Interviewer: An aspartate on a strand of this bacterial relaxase meets a tyrosine, a lysine and an arginine from a helical minibinder.

The target is: MARGNKFNKTVRKRRIYNYHEIHLENGKRLDSYDHPIAKEIISRKATDLDMIDEKTYRAYLKEMNQKYSAGTKIHSNRYPELNGKLLERKLILEIPAINKNITDIERYKQIAKEYEVELRFMEE

The starting binder is: SELKREIKRLTARYIYLKERLIRFMSDGDAPPSVVESLRSERMAVHDRLMRLMKERERERRRQ

Designer: That is target Asp34. Every structure and binding outcome here is computed, not measured.

Interviewer: Would K18M/R39H/R42V hurt binding?

Designer: Yes, it's predicted to hurt badly, leaving no reliable pose. Binder Lys18 had paired with target Asp34 and Glu40, Arg42 with Asp34, and both replaced arginines had hydrogen-bonded to target backbone. Losing these together may explain it.

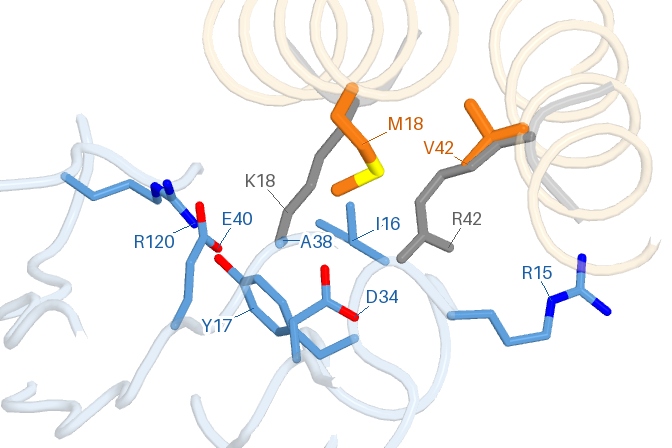
K18M and R42V overlaid on the earlier pose near target Asp34 and Glu40, with old side chains gray, new ones orange and target residues blue. Each close-up shows one of several predicted models, with close polar atoms joined by dashes; only those that persist from model to model count as bonds in the text.

Interviewer: Which way does L21A/E36N shift affinity?

Designer: Likely neither way. Binder Leu21 only grazes target Ile16, and position 36 makes no lasting contact. We keep the starting design.

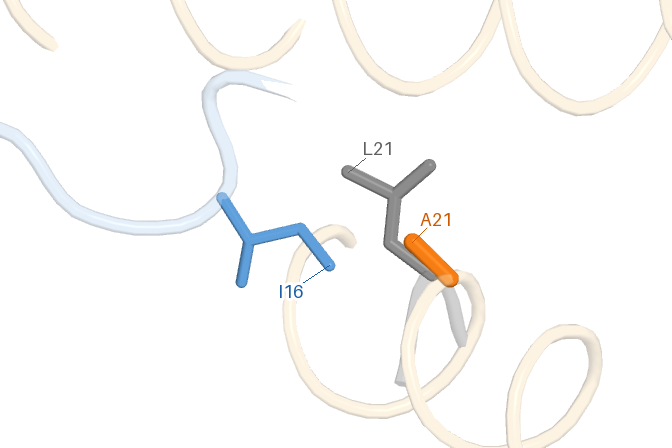
L21A beside target Ile16.

Interviewer: Is binding impaired by R39T/M53F?

Designer: No, it's predicted to improve, and this becomes the working design. Binder Thr39 gives up contact with target Arg14 but stays against Arg15. Phe53 covers target Pro36 and Ile37, where methionine only brushed Ile37. Better nonpolar cover or less crowding of positive charges could be responsible.

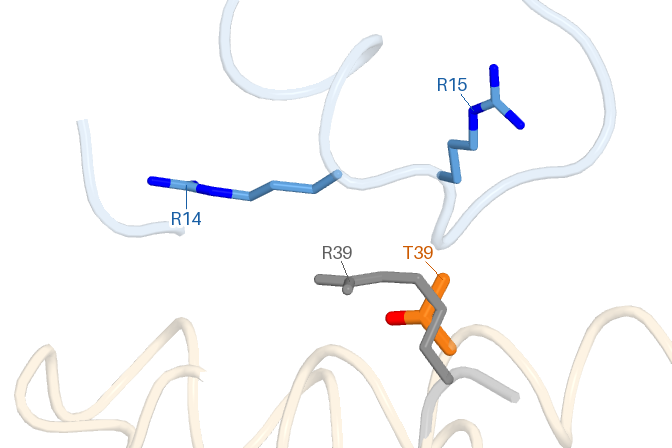
R39T near target Arg14 and Arg15.

Interviewer: Does Y14E/K18H help or hurt?

Designer: It's expected to hurt. Binder Tyr14's hydrogen bonds to target Asn18 and Asp34 give way to an acid beside Asp34, probably repelling it. His18 hydrogen-bonds to target Glu40 but loses lysine's salt bridges.

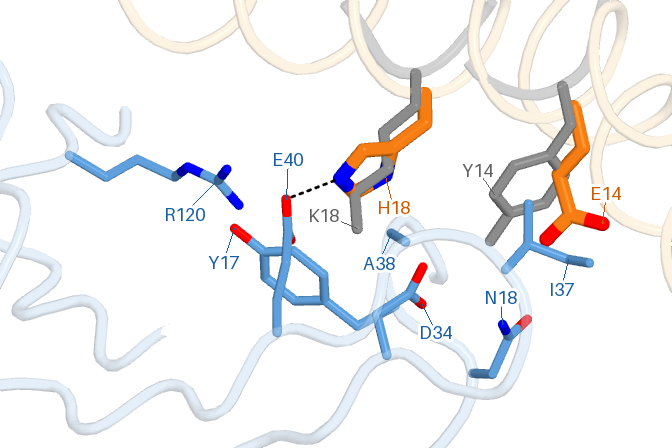
Y14E and K18H near target Asn18, Asp34 and Glu40.

Interviewer: Would Y14F/L21P be a gain or a loss?

Designer: Neither, in the prediction. Binder Phe14 lacks the hydrogen bonds yet still rests on target Ile37, suggesting the hydroxyl is dispensable. Pro21 stays off the target and seems tolerated, although proline usually strains helices.

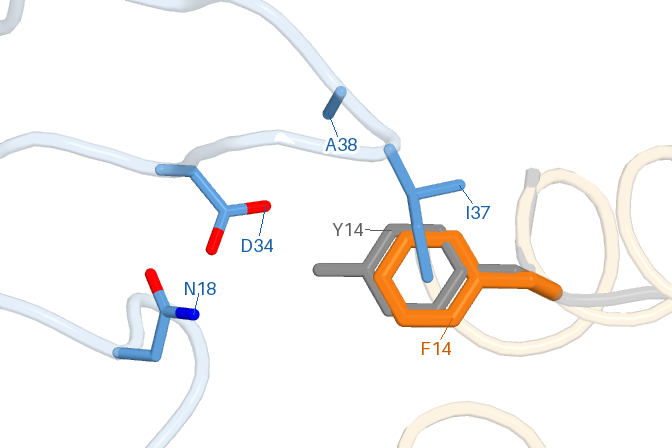
Y14F near target Asn18, Asp34 and Ile37.

Interviewer: Would K18F/R42N weaken the binder's hold?

Designer: Yes, severely in the model, with no trustworthy pose. Phenylalanine cannot form lysine's salt bridges, and asparagine may be too short to replace binder Arg42's hydrogen bonds to target Asn18 and the Arg15 backbone.

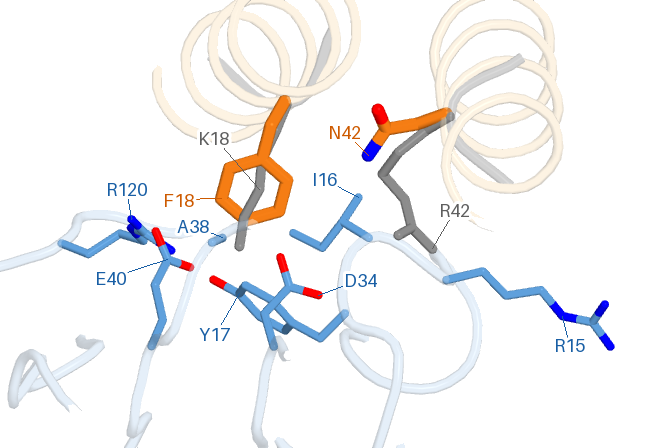
K18F and R42N overlaid on the earlier pose near target Arg15, Asp34 and Glu40.

Interviewer: Predict the direction for K18H/I22E/M43E.

Designer: Downward; affinity likely drops. Binder His18 again forfeits the salt bridges, and Glu22 keeps contact with target Arg120 but loses Tyr17. A new salt bridge from Glu43 to target Arg15 apparently doesn't compensate.

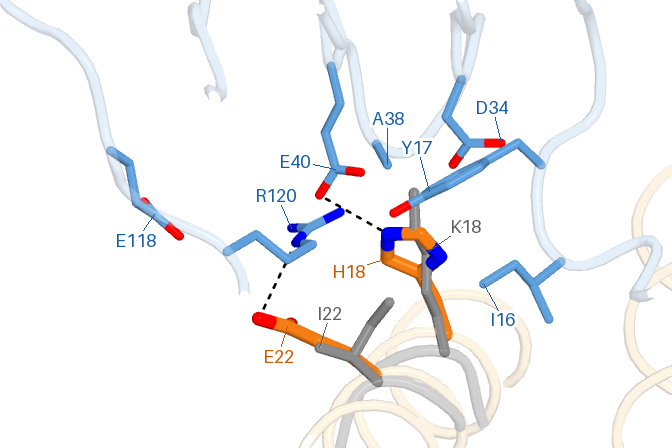
K18H and I22E near target Tyr17, Glu40 and Arg120.

Interviewer: Does K18Y/M25H/M43I impair binding?

Designer: Not at all; predicted binding is enhanced, making this the working design. Binder Tyr18 trades salt bridges for broad contact with target Ile16, Tyr17, Asp34, Ala38 and Glu40, hydrogen-bonding to the last. It also removes a positive charge near target Arg120. His25 adds a hydrogen bond to target Arg14 and contact with Ile16, while Ile43 lies against Arg15 as methionine did. The credit can't be divided.

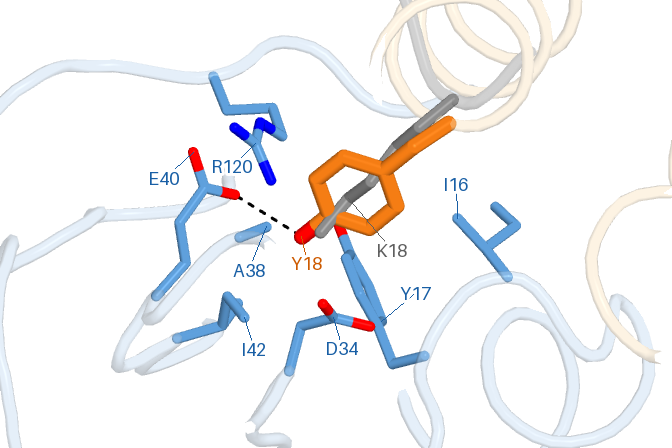
K18Y among target Ile16, Tyr17, Asp34, Ala38 and Glu40.

Interviewer: Does E2A/I15H help or hurt?

Designer: Probably neither. Binder position 2 is off the interface, and His15 retains isoleucine's contact with target Ile37 while letting go of Ala38.

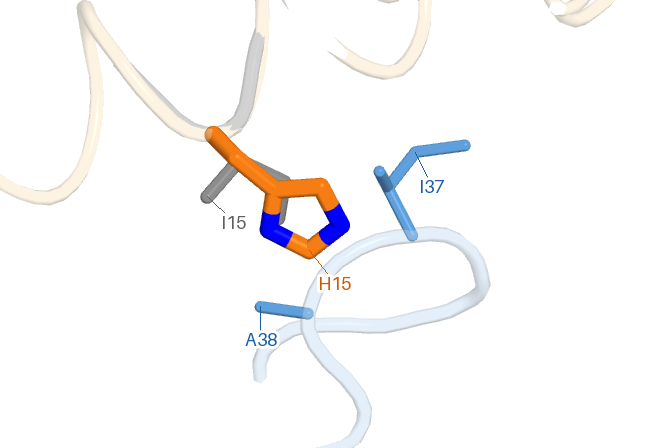
I15H beside target Ile37 and Ala38.

Interviewer: Is I15H/E19R a gain or a loss?

Designer: Neither is expected. Binder His15 behaves as before. Arg19, where glutamate made no stable contact, pairs with target Glu40 but approaches Arg120, so attraction and repulsion may cancel.

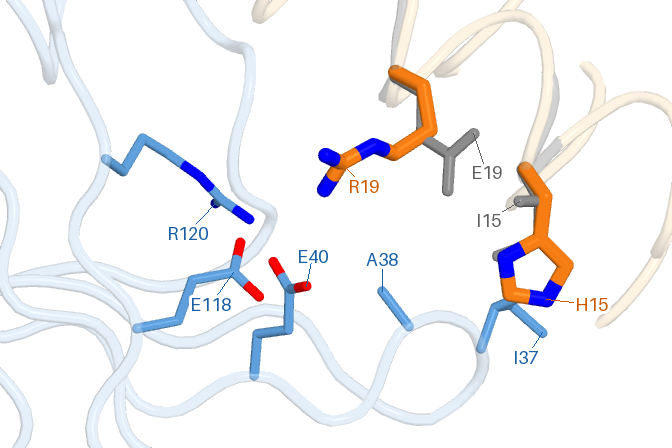
I15H and E19R near target Ile37, Glu40 and Arg120.

Interviewer: Would Y18I/I43V hurt?

Designer: Yes, it's predicted to. Binder Ile18 keeps only target Ile16 and Tyr17 from tyrosine's contacts, and Val43 hardly reaches Arg15. Both smaller side chains cover less of the target.

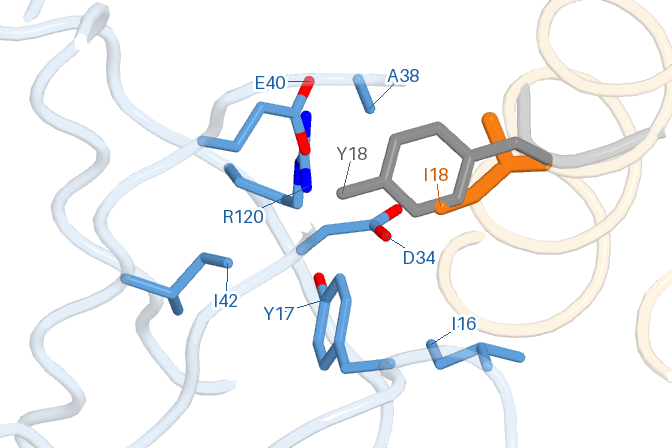
Y18I near target Ile16, Tyr17 and Glu40.

Interviewer: Where does S26P/I43E/L49F send affinity?

Designer: Likely downward. Binder Pro26 loses serine's hydrogen bonds to target Lys100 and the Phe121 backbone, and neighboring His25 loses its backbone bond to target Glu123. That plausibly outweighs Glu43's salt bridge to target Arg15. Phe49 adds contact with target Pro36, but Phe53 loses it.

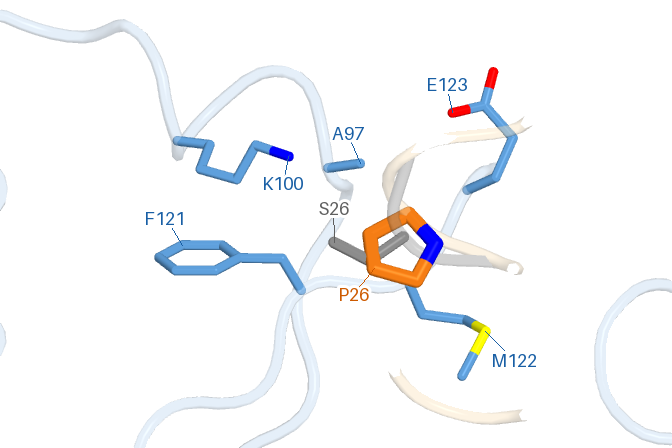
S26P near target Lys100, Phe121 and Glu123.

Interviewer: Is binding impaired by Y14K/I22K/R42K?

Designer: Yes, in the model, despite new salt bridges from binder Lys14 to target Asp34 and Lys22 to Glu40. Positions 14 and 42 both lose hydrogen bonds to target Asn18, though Lys42 still holds the target backbone. Lys22 also leaves target Ile16 and puts positive charge beside Arg120.

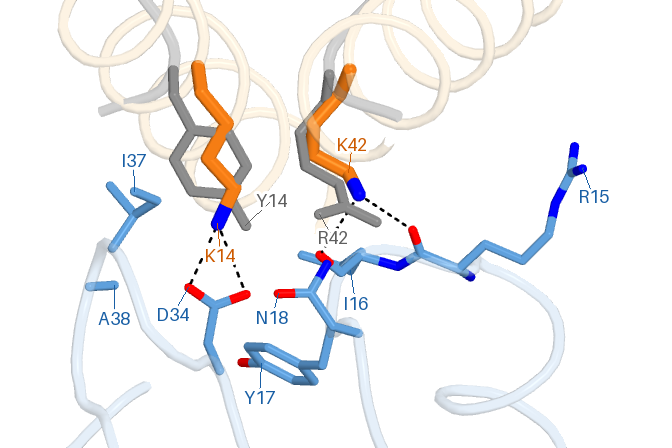
Y14K and R42K near target Ile16, Asn18 and Asp34.

Interviewer: Does Y18L/F24A help or hurt?

Designer: Neither, by prediction. Binder position 24 has no regular target partner. Leu18 only skims tyrosine's patch and loses the hydrogen bond to target Glu40, so that bond seems optional. The contacts don't explain why this mutant holds up.

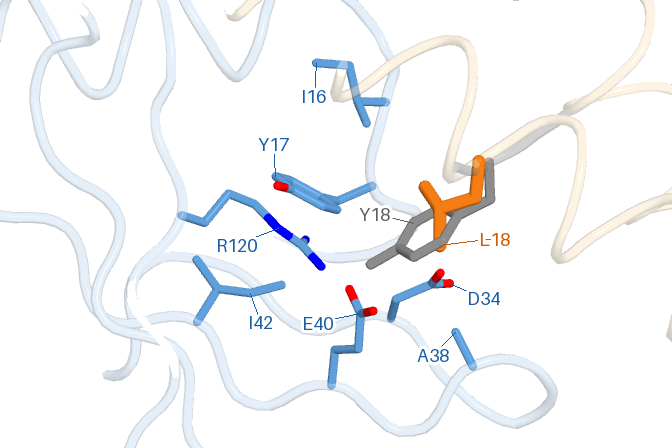
Y18L near target Tyr17, Asp34 and Glu40.

Interviewer: Would E2A/E19R/K54A be a gain or a loss?

Designer: Likely neither. None of these binder positions holds the target before or after, so Arg19's earlier salt bridge looks unreliable.

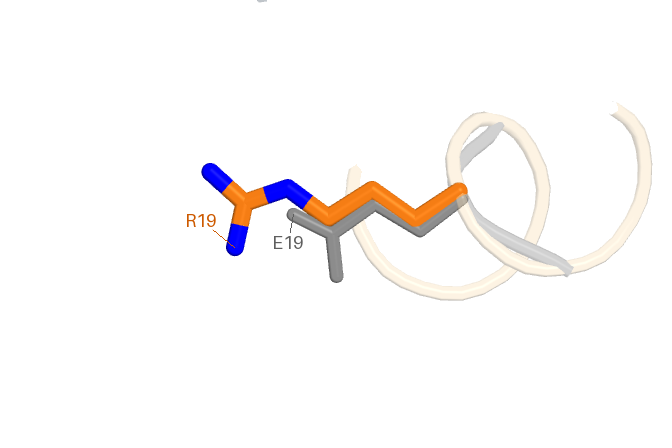
E19R, with no target residue close enough to draw.

Interviewer: Would I15H/L17V/S40D hurt?

Designer: No, likely no real effect. Binder His15 again keeps target Ile37, position 17 stays out of contact, and Asp40 merely brushes target Arg15.

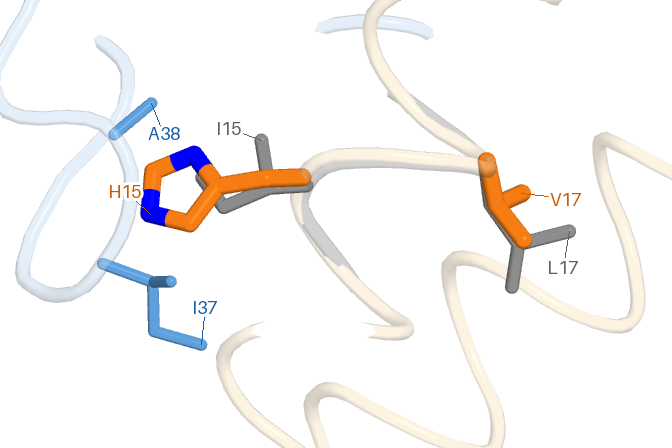
I15H and L17V, with target Ile37 and Ala38.

Interviewer: Which way does Y14S/G28Y/R42Y shift affinity?

Designer: Sharply downward in the prediction, with no credible pose. Binder Ser14 loses the ring that covered target Ile37, Tyr28 adds bulk to a loop near target Glu123, and Tyr42 probably cannot reproduce arginine's hydrogen bonds. Any of these could contribute.

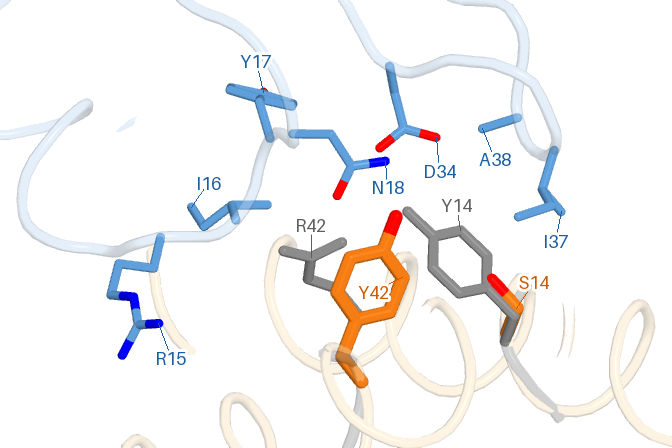
Y14S and R42Y overlaid on the earlier pose near target Ile16, Asn18 and Ile37.

Interviewer: Which design comes out best?

Designer: The one carrying K18Y/M25H/R39T/M43I/M53F, with a confidently modelled interface and far better predicted binding than the start.

Its sequence is: SELKREIKRLTARYIYLYERLIRFHSDGDAPPSVVESLTSERIAVHDRLMRLFKERERERRRQ

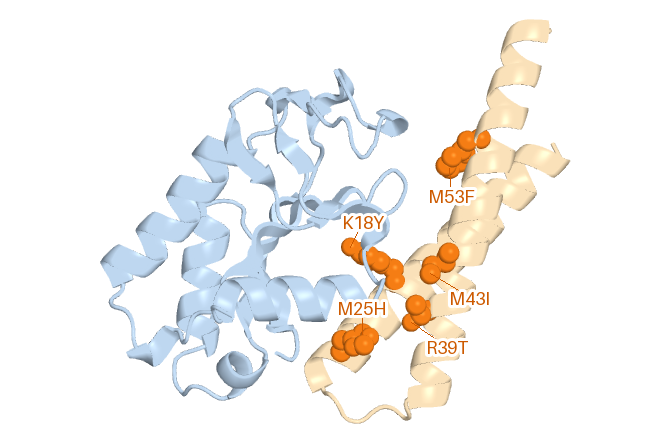
The final complex, target pale blue and binder pale orange, with side chains changed from the start as orange spheres.

Interviewer: What does this target want from a binder?

Designer: The predictions favor keeping binder Arg42, hydrogen-bonded to target Asn18 and the backbone of Arg15 and Ile16. Every mutant replacing it fares worse, though each has other substitutions too.

On the first helix, they favor an aromatic ring at 14 against target Ile37, tyrosine or leucine at 18, and isoleucine at 22 against target Ile16 and Arg120. At its end, binder His25, Ser26 and Asp27 supply polar contacts to target Arg14, Glu123 and Lys100.

On the second helix, they favor uncharged Thr39 and Ile43 against target Arg15, His46 bonded to target Asn18, and nonpolar side chains at 49, 50 and 53 over target Pro36 and Ile37.

With the caution that substitutions come in groups, they argue against charge at binder positions 14 and 22, histidine at 18 and proline at 26. An added salt bridge is no assurance of better predicted binding here.